Interviewer: The target is a DNA mismatch repair protein, or possibly one domain of it: MIVLTDTIAPHLTRPTPLRLHPASFGLWRVLDARGRIVGHLERVGDDTLERWRARRLNPLRREFQTLGDFWSPDDALECIRYA

The starting design is a 94-residue minibinder: SLEESLKEIEEKYKEALKNKENLTLEVEFSEKRAEKVKEVAEEIKKELGDKGSLLAAPMKVNPGGSVSLIVFISSENLEENFKKIKEIIEKVFS

Co-folded model of the target and the binder:
């Protein structure tokens, strides 16, 4: 199922197999191609210095692990995909 | 310094090789080097992207404004891929 993002959604400039589902304002669940949750993407900072915070689900520890903040949402998603 | 960074990633490489694990590298650069870091990331993607490796996120924002290059290297052909990545870093920053 494709979920439409709102007007503040990340602008992705590179193809990715990951899907984004809005979870709350400024927060998206990151899903793999099979629809499983693999992480979170969060818009942080203010309108003049926004950043994209990537977290990845560690299924062994059953917790989300912060990967870092990125100026590019594409880079944040690449880190979630490959971490 | 670049020399110190390369020594640190070499040590991480040796541990990953010993454990037969995927390797994650993170190398911090000053903000002024952001364009060079992007060039490295693009070159890594071209060289290794289809061979089970992934390009780094060269614009990871650190406190204080520095930028980190993050590289994920598959344990498959780890030695060959690490050598190529090190060569790319050295070439771009030479």

Where do they meet?

Designer: Mainly along the binder's second strand. Its Pro58 rests on target Asp75, Met59 on target Trp71 and Lys60 on target Phe70, while Val61 forms a backbone hydrogen bond with target Asp69. From the third strand, binder Phe72 lies against target Cys79, Tyr82 and Ala83. All structures and binding changes here are computed, and none is confirmed by measurement.

Interviewer: Each step mutates the baseline, the best binder so far. Does alanine 56 to leucine favour binding or disfavour it?

Designer: It disfavours it, by prediction. Binder Ala56, on the second strand, only grazes target Glu78, and with leucine no reliable complex emerges. There may be too little room for a larger side chain.

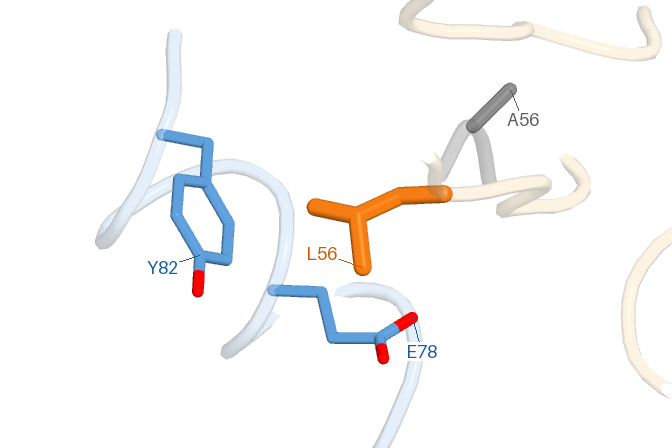
Alanine 56 to leucine, with the old side chain gray, the new one orange and target Glu78 and Tyr82 blue. Each close-up shows one of several predicted models, with close polar atoms joined by dashes; a bond that most other predictions lack is treated as absent in the text.

Interviewer: What happens to affinity with lysine 60 to histidine?

Designer: Predicted affinity falls. Binder Lys60 lies against target Phe70, whereas the histidine variant cannot be placed with confidence. Lysine's long, flexible hydrocarbon stem probably fits that aromatic surface better than a short, rigid ring.

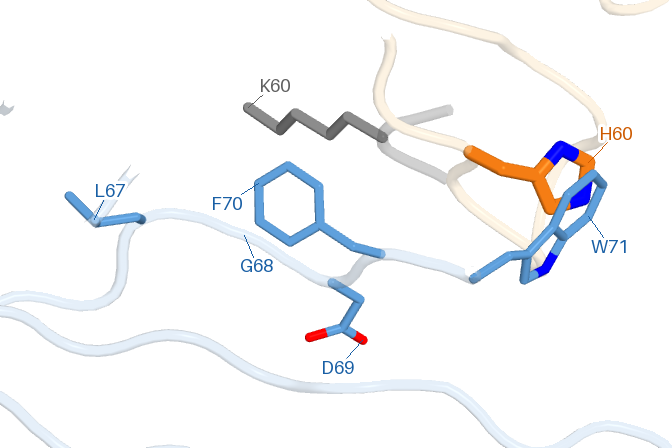
Lysine 60 to histidine, overlaid on the earlier pose near target Gly68 and Phe70.

Interviewer: Does combining leucine 54 to lysine, alanine 57 to leucine and lysine 91 to glutamate improve affinity?

Designer: Yes, predicted affinity improves greatly, and this becomes the baseline. On the second strand, Ala57 brushes target Asp75, and leucine brushes Glu78 as well. Binder Lys38 also gains contact with target Trp71. Positions 54, in a loop, and 91, in the third helix, have no lasting target contact before or after. These small differences hardly explain the gain, and no single mutation can be credited.

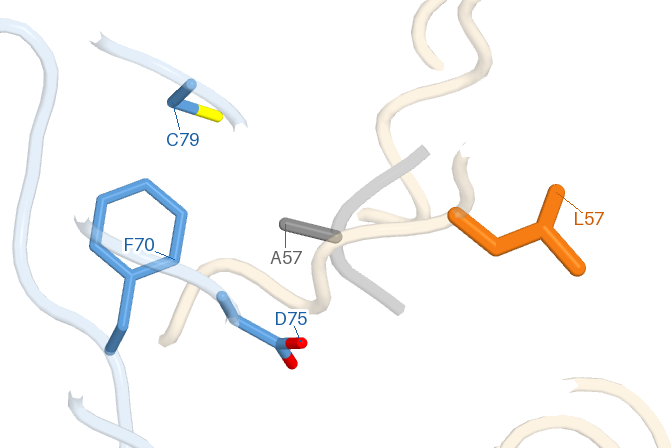
Alanine 57 to leucine, with target Phe70, Asp75 and Cys79.

Interviewer: True or false: proline 58 to alanine weakens binding.

Designer: True, modelled binding is much weaker. In this baseline, binder Pro58 nestles against target Phe70, Asp75 and Glu78, and the alanine variant has no dependable pose. A lone methyl group presumably covers less of that patch than the ring.

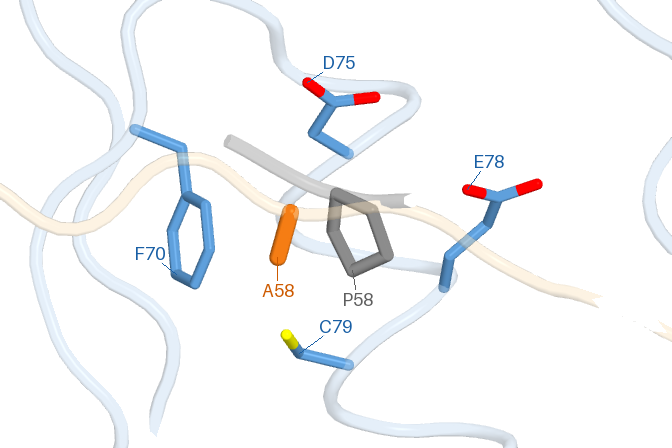
Proline 58 to alanine, overlaid on the earlier pose beside target Phe70, Asp75 and Glu78.

Interviewer: In what direction, if any, does lysine 60 to glutamine move binding?

Designer: Sharply downward, in the prediction. Binder Lys60 runs along target Gly68 and Phe70, while glutamine leaves the docking uncertain. Like histidine, it offers a shorter hydrocarbon stem and lacks lysine's full positive charge, and either difference could matter.

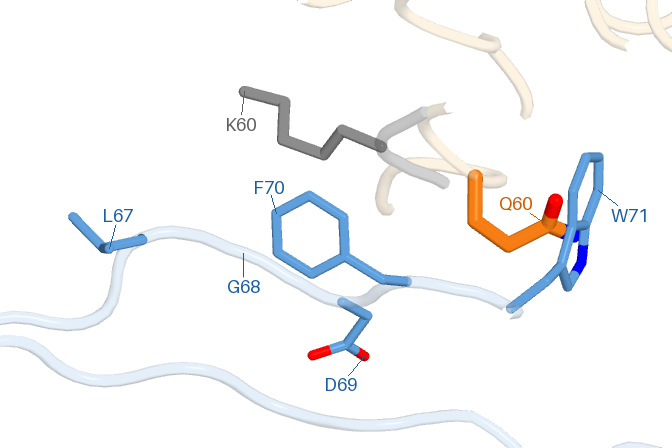
Lysine 60 to glutamine, overlaid on the earlier pose by target Gly68, Asp69 and Phe70.

Interviewer: What would you expect from lysine 45 to arginine, serine 53 to glycine and leucine 57 to proline?

Designer: Expect much weaker binding. Binder Lys45, in the second helix, forms a salt bridge with target Asp75, and the loop residue Ser53 skims target Arg81 and Tyr82. Afterwards, none of the mutated positions holds a contact, and binder Lys38 and Ala56 leave target Trp71 and Tyr82, respectively. Proline lacks a backbone hydrogen bond donor and may distort the strand at 57, but its effect is not isolated.

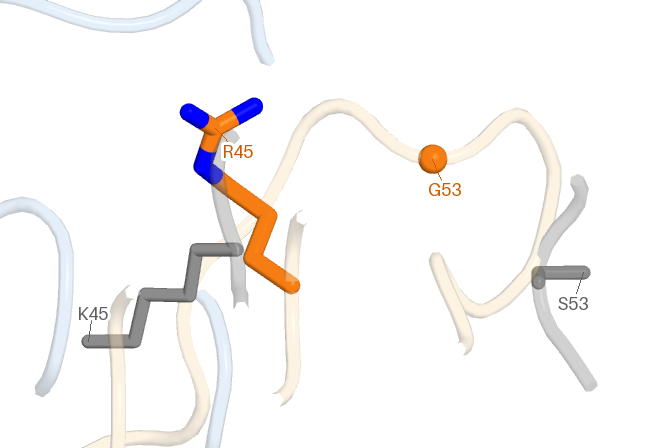
Lysine 45 to arginine and serine 53 to glycine, with the old binder overlaid on the new pose and no target residue near enough to draw.

Interviewer: Do lysine 38 to threonine, lysine 45 to tyrosine and phenylalanine 72 to tyrosine favour binding or disfavour it?

Designer: They strongly disfavour it, as modelled, and leave no convincing complex. Binder Lys38, in the second helix, normally leans on target Trp71, and tyrosine at 45 cannot keep the salt bridge. At 72, a polar hydroxyl is added to a ring that sits against target Cys79, Tyr82 and Ala83. Any of these could contribute.

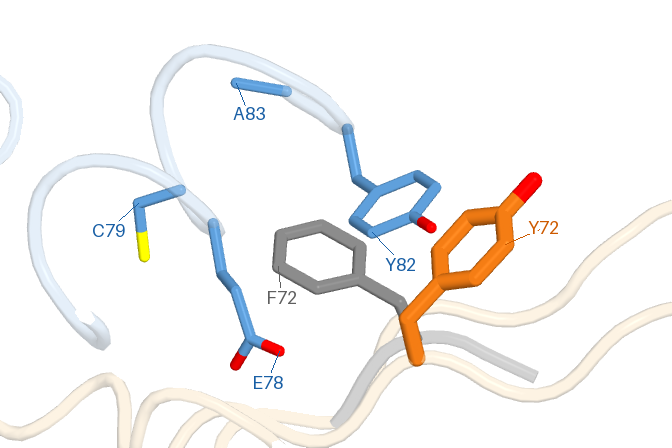
Phenylalanine 72 to tyrosine, overlaid on the earlier pose against target Cys79, Tyr82 and Ala83.

Interviewer: What happens to affinity with alanine 56 to proline, lysine 60 to alanine and valine 67 to proline?

Designer: Computed affinity falls steeply, with no trustworthy pose. In the baseline, binder Ala56 meets target Tyr82, and Val67, on the third strand, meets target Trp71. Prolines at these sites may disrupt the sheet, while alanine at 60 removes the stem that covers target Gly68 and Phe70.

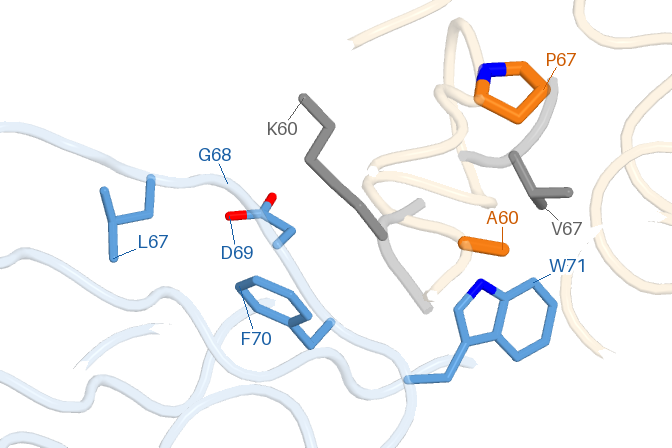
Lysine 60 to alanine and valine 67 to proline, with target Gly68, Phe70 and Trp71.

Interviewer: Is affinity improved by lysine 38 to glutamate, serine 53 to alanine and phenylalanine 72 to leucine?

Designer: No, predicted affinity drops a long way, and the binder's placement becomes unclear. The mutations reverse a charge beside target Trp71, remove a hydroxyl near target Arg81 and take an aromatic ring away from target Tyr82. Losing that flat surface is a plausible cause, though the effects cannot be separated.

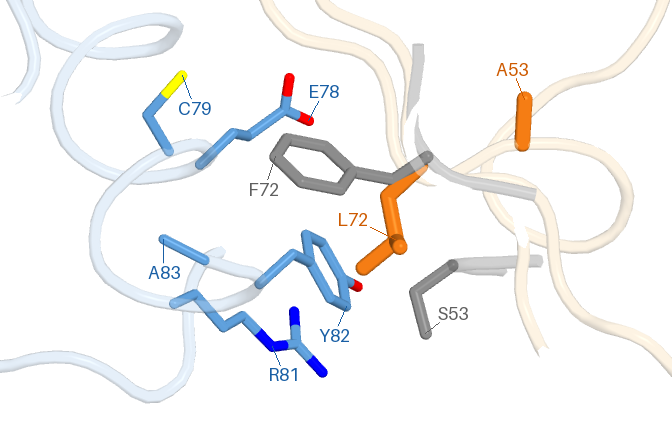
Phenylalanine 72 to leucine and serine 53 to alanine, overlaid on the earlier pose near target Cys79, Arg81 and Tyr82.

Interviewer: True or false: serine 53 to glutamate, proline 58 to alanine and lysine 60 to glutamine together weaken binding.

Designer: True, it is predicted to be far weaker, without a reliable pose. The mutations at 58 and 60 both alter residues touching target Phe70, and each is unfavourable alone. Glutamate at 53 could in principle attract target Arg81, but there is no sign of a rescue.

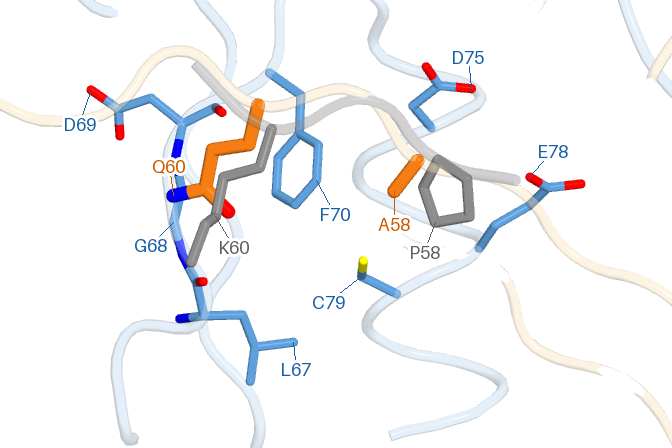
Lysine 60 to glutamine and proline 58 to alanine, overlaid on the earlier pose with target Gly68, Phe70 and Asp75.

Interviewer: Which way, if any, does lysine 45 to glutamine move binding?

Designer: Far downward, by prediction. Binder Lys45 pairs with target Asp75 while sitting near the like charge of target Arg14. Glutamine removes that repulsion and hydrogen bonds to Arg14, but gives up the salt bridge. Since this mutation stands alone, it suggests that the charge pair is worth more than both benefits.

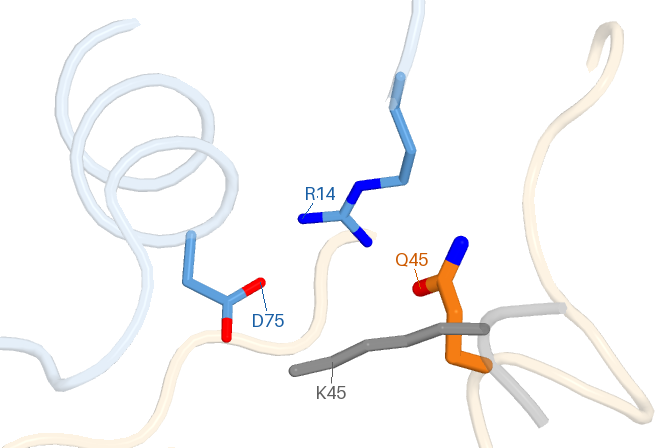
Lysine 45 to glutamine, with target Arg14 and Asp75.

Interviewer: What would you expect from serine 53 to glycine, proline 58 to alanine and lysine 60 to glutamine?

Designer: Expect far weaker binding, again with no clear docking. Glycine may loosen the binder loop that skims target Arg81 and Tyr82, but it apparently cannot offset changing both residues that lie over target Phe70.

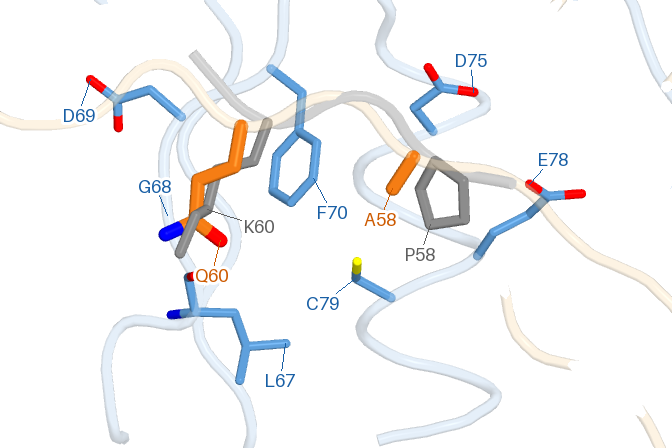
Proline 58 to alanine and lysine 60 to glutamine, overlaid on the earlier pose near target Phe70, Asp75 and Glu78.

Interviewer: Do lysine 45 to arginine, leucine 57 to alanine and proline 58 to alanine favour binding or disfavour it?

Designer: They favour it in the prediction, and all three enter the baseline. Binder Arg45 keeps the salt bridge to target Asp75 and also lies against target Arg14, despite their like charges. Binder Ala57 only grazes those two residues. Ala58 retains target Asp75 but loses Phe70 and Glu78. Elsewhere, binder Ala56 gains target Glu78, and Lys38 leaves target Trp71.

Arginine's broad, flat end may help compensate for the smaller residue at 58, though the change at 57 could also contribute. A mutation that is costly alone can be tolerated among different neighbours.

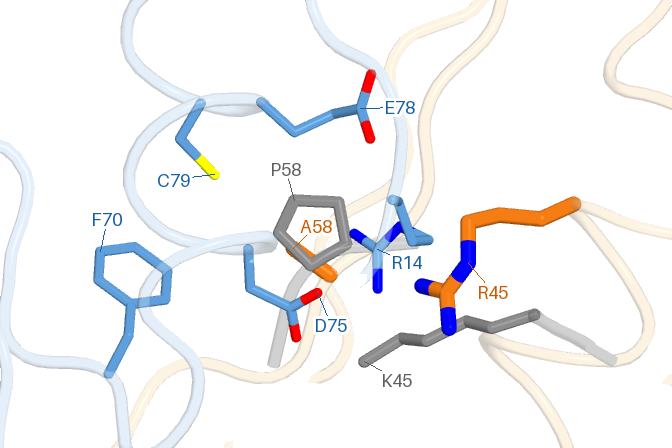
Proline 58 to alanine and lysine 45 to arginine, with target Arg14, Phe70 and Asp75.

Interviewer: What happens to affinity with arginine 45 to tyrosine, alanine 58 to asparagine and lysine 60 to leucine?

Designer: Modelled affinity falls heavily, and no credible complex remains. Tyrosine forfeits the salt bridge to target Asp75, asparagine puts a polar amide where alanine touches that residue, and leucine replaces the long chain over target Gly68 and Phe70. Their individual costs are unknown.

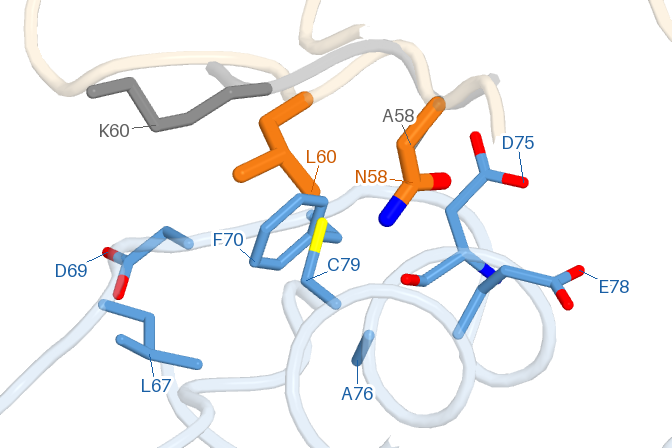
Alanine 58 to asparagine and lysine 60 to leucine, overlaid on the earlier pose by target Phe70 and Asp75.

Interviewer: Does alanine 58 to leucine improve affinity?

Designer: Yes, predicted affinity improves, and leucine joins the baseline. Where alanine reaches only target Asp75, leucine also reaches Phe70, Glu78 and Cys79. Binder Phe72 regains contact with target Ala83 too. This gain belongs to one mutation, probably because a larger nonpolar side chain fills the space between the target's strand and helix.

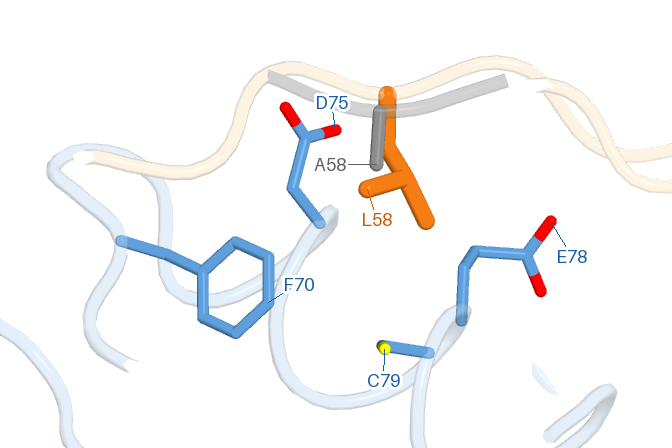
Alanine 58 to leucine, with target Phe70, Asp75, Glu78 and Cys79.

Interviewer: True or false: alanine 34 to glycine, alanine 56 to leucine and phenylalanine 72 to leucine weaken binding.

Designer: True, computed binding weakens greatly, and the pose is uncertain. Glycine removes the methyl group touching target Trp71 and may loosen the binder's second helix. Binder Ala56 and Phe72 both meet target Tyr82, so enlarging one and removing the other's ring could spoil that fit.

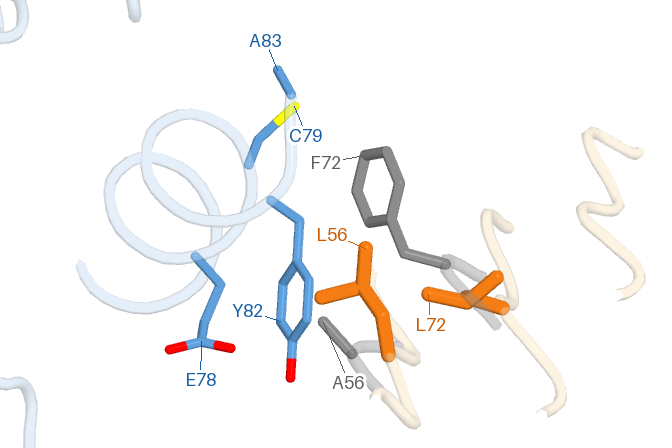
Phenylalanine 72 to leucine and alanine 56 to leucine, with target Cys79, Tyr82 and Ala83.

Interviewer: In what direction, if any, do alanine 56 to isoleucine, leucine 58 to arginine and valine 67 to tyrosine move binding?

Designer: Steeply downward, as predicted, with no settled placement. Isoleucine and tyrosine add bulk where smaller residues already touch target Tyr82 and Trp71. Arginine might seem suited to target Asp75 and Glu78, but it could bury a charge beside Phe70 and Cys79, where leucine fits. None of these explanations is isolated.

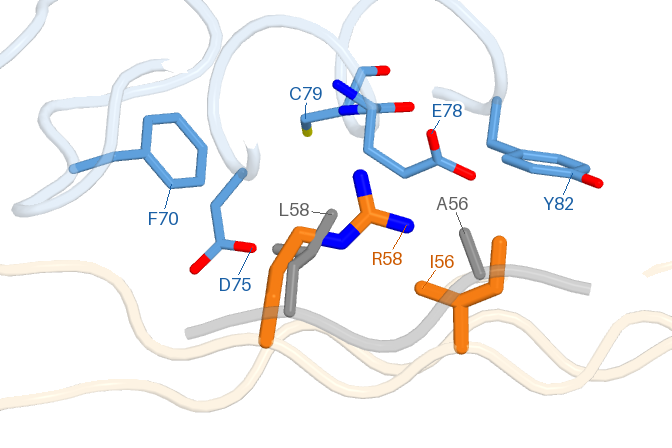
Leucine 58 to arginine and alanine 56 to isoleucine, with target Phe70, Asp75, Glu78 and Tyr82.

Interviewer: Which design ranks best overall?

Designer: The baseline that follows alanine 58 to leucine: SLEESLKEIEEKYKEALKNKENLTLEVEFSEKRAEKVKEVAEEIRKELGDKGSKLAALMKVNPGGSVSLIVFISSENLEENFKKIKEIIEEVFS

Relative to the start, it carries lysine 45 to arginine, leucine 54 to lysine, proline 58 to leucine and lysine 91 to glutamate. It is predicted to bind far better, and its interface is modelled with confidence.

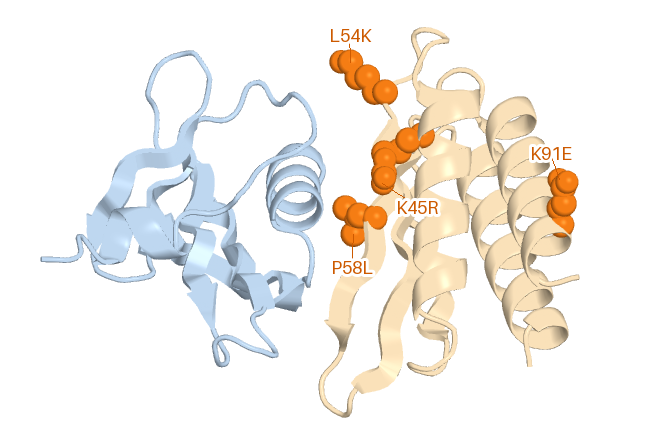
The whole final complex, with the target pale blue, the binder pale orange and side chains that differ from the start as orange spheres.

Interviewer: What does this target want from a binder?

Designer: The predictions favour a strand held by backbone hydrogen bonds, from binder Val61 to target Asp69 and binder Met59 to target Asp75, with close packing around it. Leucine is the preferred residue at 58, between target Phe70 and the neighbouring helix. Position 45 wants a positive charge for target Asp75, arginine in the best design, and position 60 wants lysine along target Gly68 and Phe70.

On either side, binder Ala34, Met59, Val61 and Val67 offer nonpolar surfaces to target Trp71, while the small Ala56 and aromatic Phe72 meet target Tyr82.

The predictions argue against neutralising 45, replacing the lysine at 60 or enlarging 56. They also disfavour prolines at 56, 57 and 67, polar residues at 58 and substitutes for Phe72, although those warnings rest only on combined mutations.